# Nanobody designs against a RelE/ParE family toxin

The target was a type II toxin-antitoxin system RelE/ParE family toxin from Chloroflexota.

Target sequence: MPTYEVLLRRRAEKQLDRVPYADHLRIVQALLALQDEPRPAGCRKLFDAIYRIRVGAYRIVYKVDDEKKQVVVGKIARRREDTYKGIGGLFQ

Starting nanobody, numbered sequentially along the chain: EVQLQASGGGLVQAGGSLRLSCAASRSISNFRNTGWYRQAPGKQRELVASIRRSGDTYYPDSVKGRFAISRDNAENTVYLQMNSLKPEDTAVYYCNTLVEGYGFFWGQGTQVTVSS

Predicted complex (target, then binder):
Amino acid sequence: MPTYEVLLRRRAEKQLDRVPYADHLRIVQALLALQDEPRPAGCRKLFDAIYRIRVGAYRIVYKVDDEKKQVVVGKIARRREDTYKGIGGLFQ
Amino acid sequence: EVQLQASGGGLVQAGGSLRLSCAASRSISNFRNTGWYRQAPGKQRELVASIRRSGDTYYPDSVKGRFAISRDNAENTVYLQMNSLKPEDTAVYYCNTLVEGYGFFWGQGTQVTVSS
Repeated sequence: MPTYEVLLRRRAEKQLDRVPYADHLRIVQALLALQDEPRPAGCRKLFDAIYRIRVGAYRIVYKVDDEKKQVVVGKIARRREDTYKGIGGLFQ
Repeated sequence: EVQLQASGGGLVQAGGSLRLSCAASRSISNFRNTGWYRQAPGKQRELVASIRRSGDTYYPDSVKGRFAISRDNAENTVYLQMNSLKPEDTAVYYCNTLVEGYGFFWGQGTQVTVSS
């Protein structure tokens, strides 16, 4: 059984729907992997309990709550100059 | 909360067929991505079929042409048709889905054993 629940905020759900077919599956697999290890090799801590992982050209920004055993995915987007702008608001 | 019940496993001879069912406790219209995974003893879990809400499907080369995933919204069930089964298909099979507004949910596993 997975150790963590992985939930997606509405923005992240919509962003995932727009991902091209070839990248979509890789991202889904990366999200599922967070259920067993929320801080995988190569992740970066951005702020507080907020982390980022890379999947090809995409970045996934998520928050980890170790007490609730919960990962909340706030953003799924291609790398851009302002990728991490306003990240605090992603989880409000 | 969504509960998934995977069933339809069993013992079958090589070359045979089985159909697995993943029955949901709620309407499957909200399922954004549903996949079938398998795990054999000592091996990592691997994806063997997935279907998006759009109807697009994916299969790895190891099962392409032999396995087919489908949805039946009226029965709230996602199926995996497995044909031309081989001993290497022996594993516990699991369904998993991404539910709009919630997240990922796993079903309990169903054992598939293919004898040579």

All structures and effects on binding described here are computed predictions, plausible but not measured.

(1) Once Y102R and F104L were introduced into the starting design, the first reference, the predicted interaction weakened. Binder Leu104 kept the backbone hydrogen bond with target Val6 and reached target Gln35, but lost the packing on target Val28, suggesting that leucine filled this hydrophobic patch less well. Position 102 remained peripheral, and two contacts elsewhere, with target Tyr21 and Leu25, disappeared.

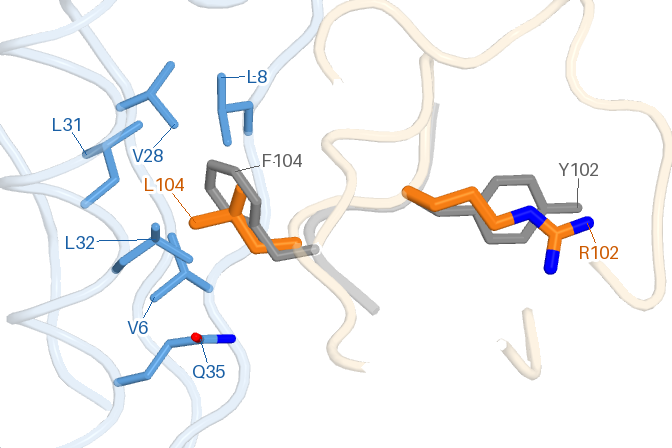
F104L and Y102R, with old side chains in gray, new ones in orange and target Val6, Leu8, Val28, Leu31, Leu32 and Gln35 in blue. Here and below, any dashes link polar atoms that lie close in one sampled model; the text counts only contacts that most of the models share.

(2) With R32N, T57S and F104S made, recognition of the target was predicted to deteriorate sharply. The binder could not be placed reliably. Removing both the charge that paired with target Glu13 and Asp17 and the ring that covered the hydrophobic patch was a likely cause.

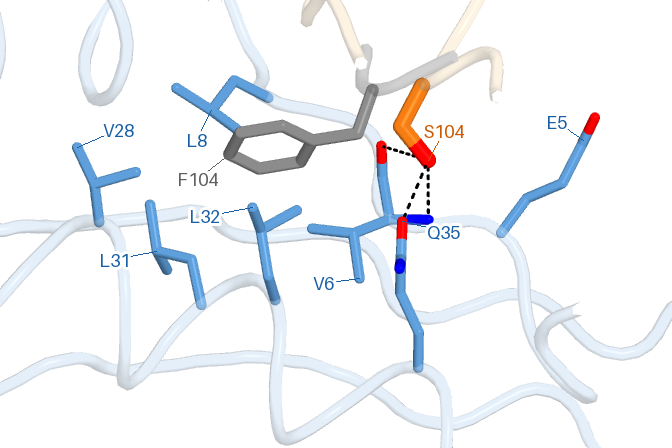
F104S with nearby target residues, including Val6, Val28, Leu31 and Leu32.

(3) The S54G and Y102L design looked like an improvement in the model and became the reference. Binder position 54 had no lasting target contact before or after, and Leu102 only grazed target Leu7 and Glu13. The contacts did not explain the gain.

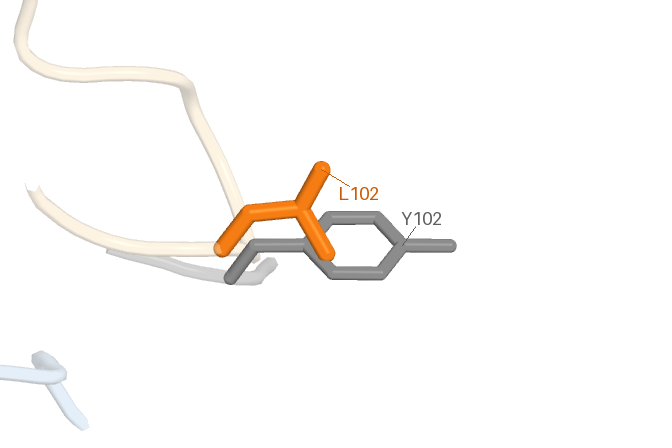
Y102L, with no target residue near enough to be shown.

(4) The prediction for S50G and L98V was greatly impaired binding, with no dependable bound arrangement. Binder Ser50 had only brushed target Leu25, and binder Leu98 target Leu8 and Leu16. Such light contacts hardly accounted for the loss, although either residue may have supported the binding loops.

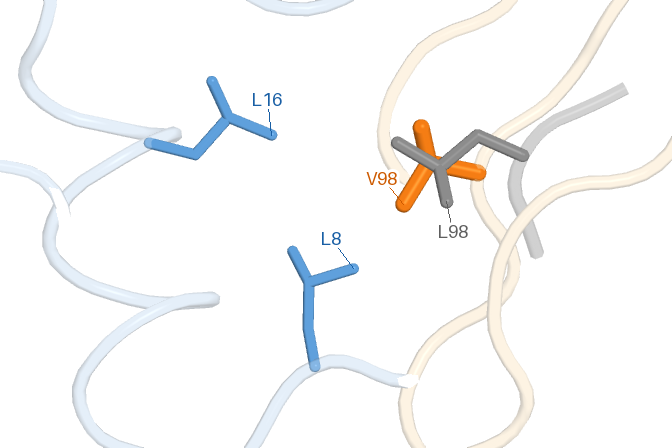
L98V beside target Leu8 and Leu16.

(5) Binding was computed for Y58F and L98I, which hurt it severely. Binder Phe58 kept the contact with target Leu25 and added target Tyr21, while binder Ile98 packed on target Val28 rather than lying near Leu8 and Leu16. Binder Asn96 lost its packing on target Leu32. As in design 4, a β-branched residue at 98 may have disturbed the base of CDR3.

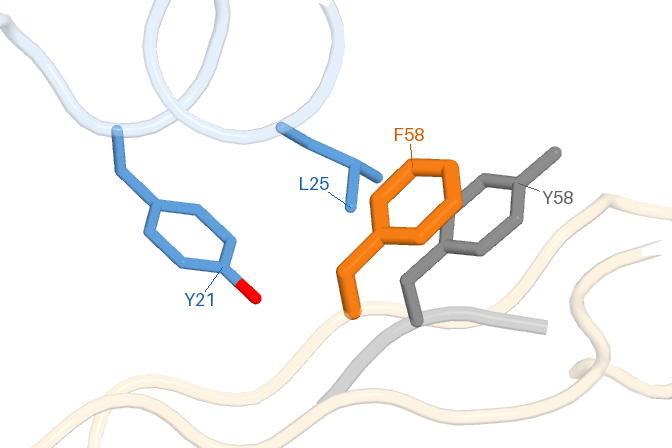
Y58F beside target Tyr21 and Leu25.

(6) Carrying T57K and F104W, the binder formed a modelled interaction far weaker than that of the reference. Binder Lys57 lost the backbone hydrogen bond to target Tyr21. Trp104 retained target Val6 and Leu32 but not Val28 or Leu31, as if the larger ring fitted poorly. Binder Tyr37 also lost its hydrogen bond to target Gln29, and new bonds from binder Asn33 and Arg52 did not compensate.

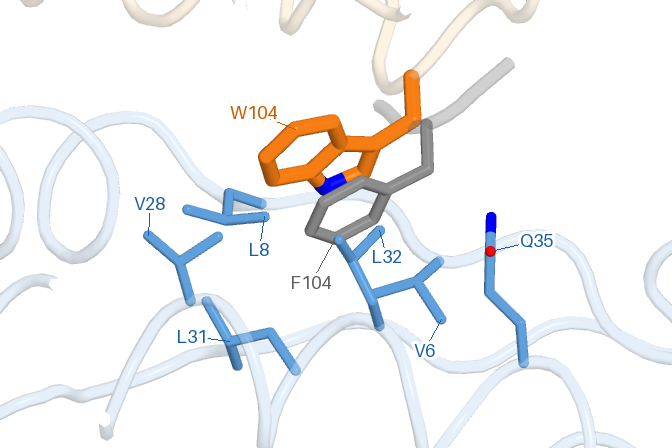
F104W among target Val6, Leu8, Val28, Leu31, Leu32 and Gln35.

(7) Once T57F and N96M were introduced, the computed interaction weakened. Both positions kept their contacts, a backbone hydrogen bond to target Tyr21 and packing on target Leu32, respectively. However, binder Asn33 left target Val28 and binder Leu47 left target Leu25, so the added bulk may have shifted the binder on that helix.

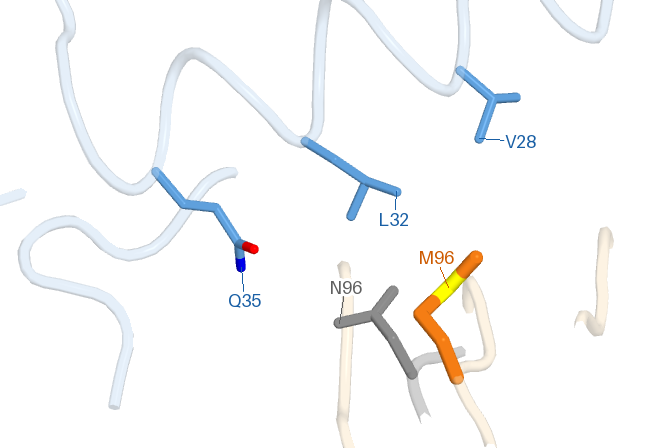
N96M beside target Val28, Leu32 and Gln35.

(8) With T57Q and V99H made, recognition was expected to continue essentially unaltered, and the reference was retained. Binder Gln57 preserved the hydrogen bond to target Tyr21, which, coming from the backbone, did not require threonine. Binder His99, like the valine, only skimmed target Glu13.

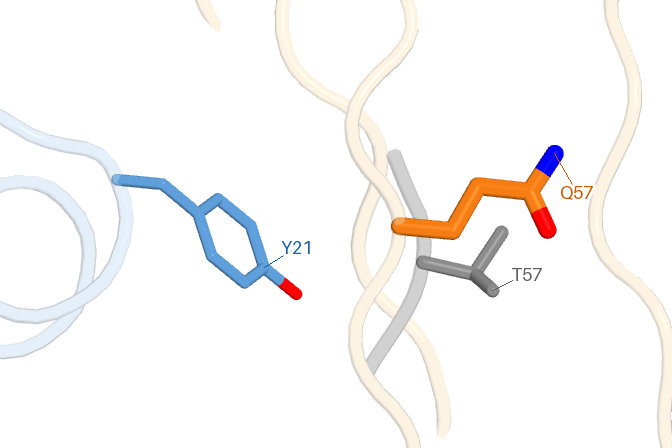
T57Q beside target Tyr21.

(9) The Y58E and F104W design looked like a large step backward in predicted binding. Binder Glu58 lay against target Tyr21 and Leu25, probably a poor setting for a charge. Trp104 formed a backbone hydrogen bond with target Val6 but lost target Leu31. Despite gains elsewhere, binder Tyr37 and Asn96 parted from target Gln29 and Leu32, respectively.

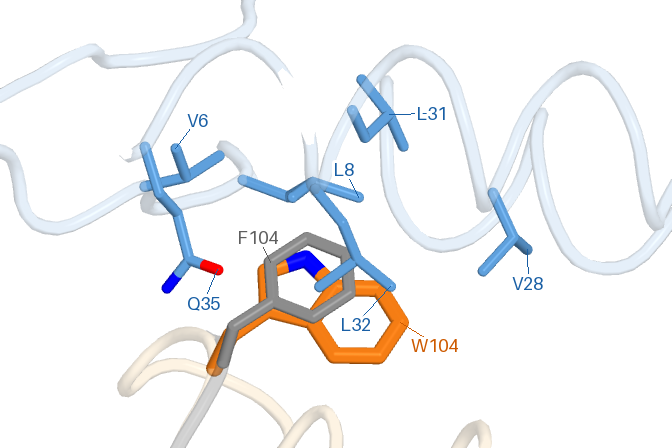
F104W with target Val6, Leu8, Val28, Leu31, Leu32 and Gln35.

(10) For S50V and L102F, the model returned greatly impaired binding. Binder Val50 pressed on target Leu25, which serine had only brushed, while Phe102 stayed peripheral. Binder Asn33, Tyr37 and Asn96 lost their respective contacts with target Val28, Gln29 and Leu32. Extra bulk at 50 may have pushed that helix away, though the two replacements were not separated.

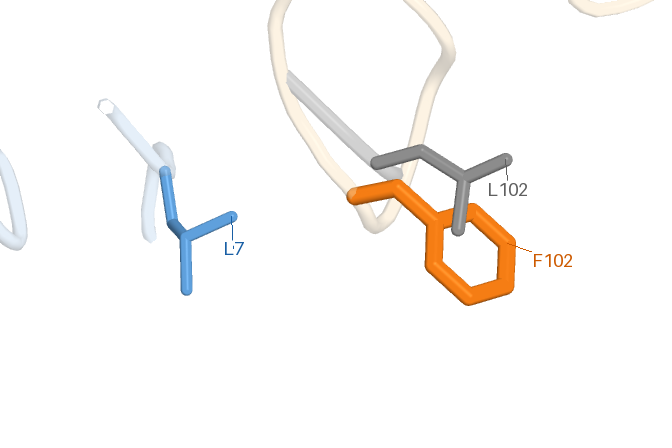
L102F beside target Leu7.

(11) Binding was modelled for R52N and E100Y, which together neither helped nor hurt it and were not kept. Binder Tyr100 removed a negative charge near target Glu13, packed on target Glu13, Leu16 and Asp17, and formed hydrogen bonds there. Meanwhile, Asn52 gave up arginine's packing on target Tyr21 and His24, and binder Arg32 lost its salt bridge to Glu13. Gains and losses may have cancelled.

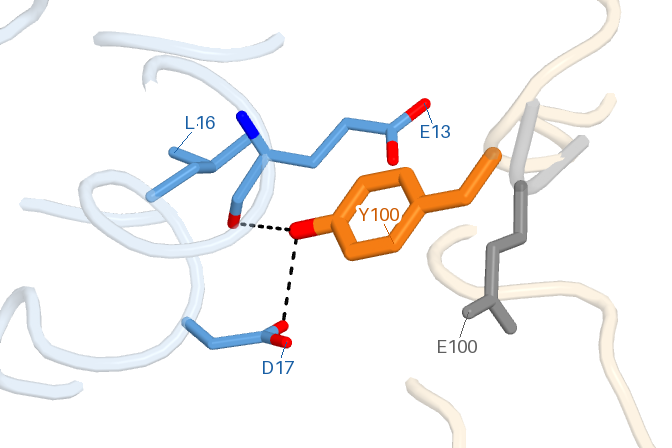
E100Y beside target Glu13, Leu16 and Asp17.

(12) Carrying R32Y and N33Y, the binder formed a stronger predicted interaction and became the reference. Binder Tyr32 lay against target Glu13 and Asp17 without arginine's salt bridges, and Tyr33 kept the contact with target Val28. Target Asp17 gained a salt bridge with binder Arg53 and a hydrogen bond from binder Arg52 to its backbone, while binder Leu98 settled on target Leu8. The tyrosines apparently supplied packing surface while a neighbouring arginine took over charge pairing.

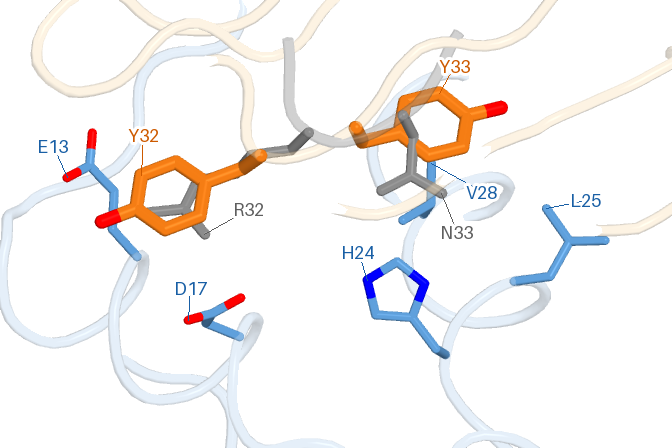
R32Y and N33Y with target Glu13, Asp17, His24, Leu25 and Val28.

(13) Once Y32W and Y58S were introduced, the predicted interaction persisted at about the same level, and neither was kept. Binder Trp32 added a hydrogen bond to target Glu13, and Ser58 contacted target Tyr21 instead of Leu25. A new salt bridge between binder Glu100 and target Arg10 may have offset the loss of that between binder Arg53 and target Asp17.

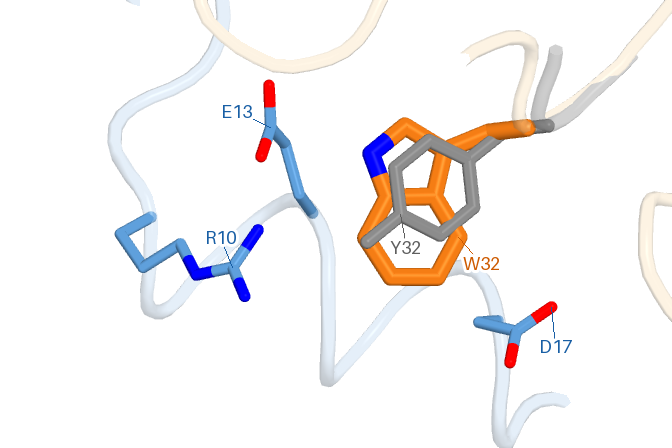
Y32W beside target Arg10, Glu13 and Asp17.

(14) With I28V, N30G and F105N made, recognition was predicted to improve, and this design became the reference. None of these binder positions touched the target consistently before or after. The contacts therefore offered no explanation, although an effect on loop shape was possible.

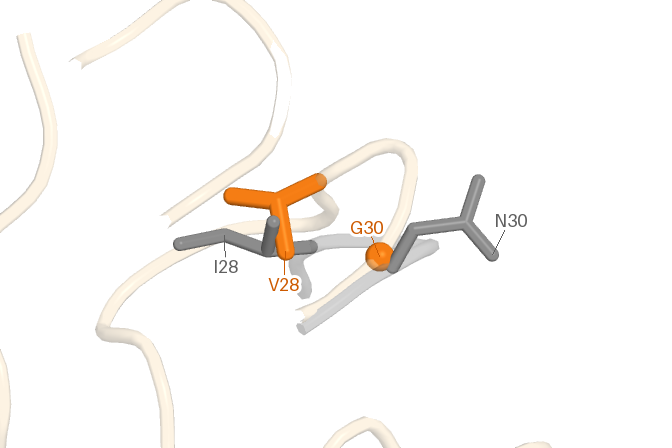
I28V and N30G, with no target residue near enough to be shown.

(15) The D56L, G103S and F104N design looked like a major setback in the prediction, which yielded no trustworthy complex. Binder Phe104 had covered target Val6, Leu8, Val28, Leu31 and Leu32, a surface ill suited to small, polar asparagine. This echoed design 2, although the other replacements may have contributed.

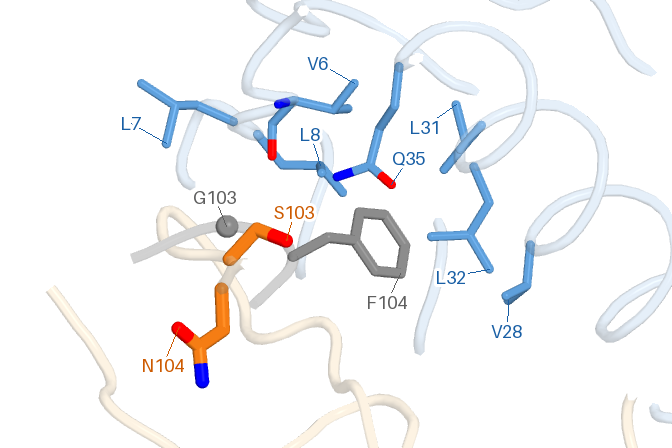
F104N and G103S laid onto the earlier design's pose, with target residues including Val6, Leu7, Val28, Leu31 and Leu32.

(16) The model indicated impaired binding for D56G, L102Q and F104W. Binder Gly56 lost aspartate's packing on target Tyr21, and Gln102 remained marginal. Trp104 kept the backbone hydrogen bond and most of the packing but lost target Leu8. Either loss could have mattered.

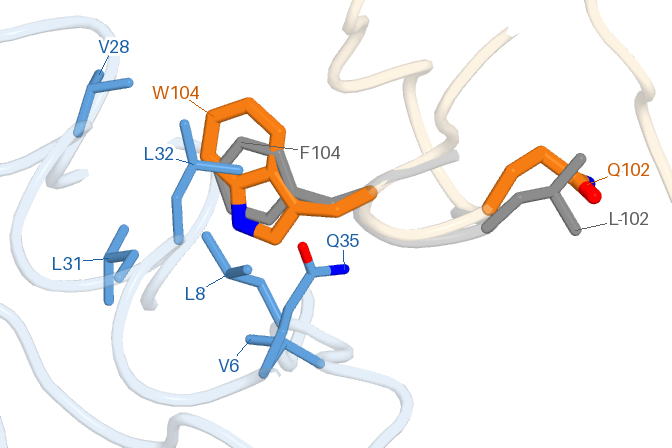
F104W and L102Q with target Val6, Leu8, Val28, Leu31, Leu32 and Gln35.

(17) Binding was computed for R52Y and G101N, which hurt it greatly. Binder Tyr52 still rested on target His24 but lacked arginine's hydrogen bonds to the backbone of target Asp17 and Val19, and binder Arg53 stopped packing on Asp17. Binder Asn101 kept the backbone hydrogen bond to target Glu13. The contacts pointed to position 52, though replacing glycine could also have strained CDR3.

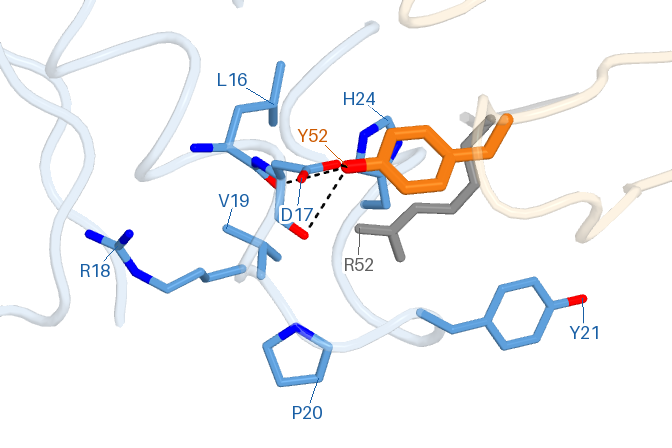
R52Y with target residues Leu16 through Tyr21 and His24.

(18) Carrying Y32W and L98F, the binder formed a modelled interaction weaker than that of the reference. Binder Trp32 kept the packing on target Glu13 and Asp17, and Phe98 reached target Glu13 as well as Leu8, but binder Arg53 no longer packed on Asp17. Since Y32W had been tolerated in design 13, albeit with other neighbours, crowding at 98 seemed the likelier cause.

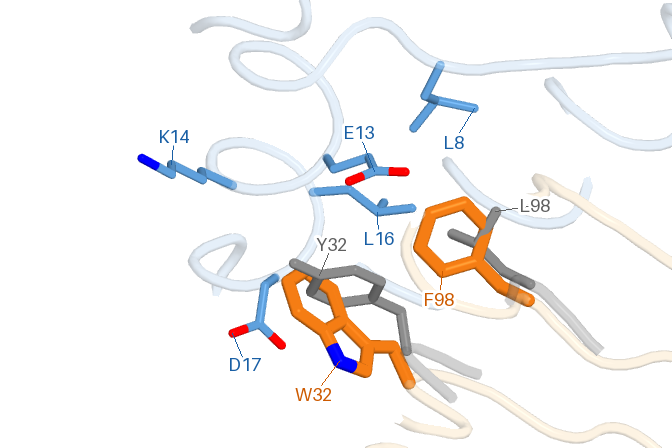
Y32W and L98F with target Leu8, Glu13, Lys14, Leu16 and Asp17.

Design 14 was the best overall and was predicted to bind far better than the starting nanobody. It carried I28V, N30G, R32Y, N33Y, S54G, Y102L and F105N.

Final sequence: EVQLQASGGGLVQAGGSLRLSCAASRSVSGFYYTGWYRQAPGKQRELVASIRRGGDTYYPDSVKGRFAISRDNAENTVYLQMNSLKPEDTAVYYCNTLVEGLGFNWGQGTQVTVSS

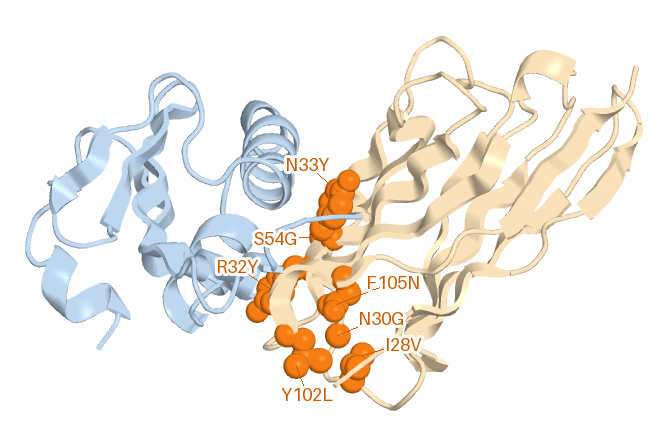
The final complex, with the target in pale blue, the binder in pale orange and side chains that differ from the start as orange spheres.

Overall, the predictions favored phenylalanine at binder position 104, covering target Val6, Leu8, Val28, Leu31 and Leu32 while its backbone paired with the Val6 strand. Binder Asn96, Leu98 and Trp106 flanked this anchor. At the acidic target residues Glu13 and Asp17, they favored an aromatic residue at binder position 32, introduced together with Tyr33, with binder Arg53 supplying the charge, Arg52 bonding to the target backbone and Gly101 bonding through its own. Along the target helix from Tyr21 to Gln29, they favored preserving the packing of binder Tyr33, Leu47, Asp56 and Tyr58 and the hydrogen bonds of binder Tyr37 and the Thr57 backbone. Smaller residues at binder positions 28, 30, 54, 102 and 105 accompanied gains that contacts did not explain.

The predictions disfavored every design that replaced binder Phe104, whether with a polar, smaller or larger residue, and every design that replaced Ser50, Asp56 or Leu98. They also disfavored new contacts that came at the expense of the bond between binder Tyr37 and target Gln29. Because replacements were always made in combination, these preferences for individual positions remain inferences.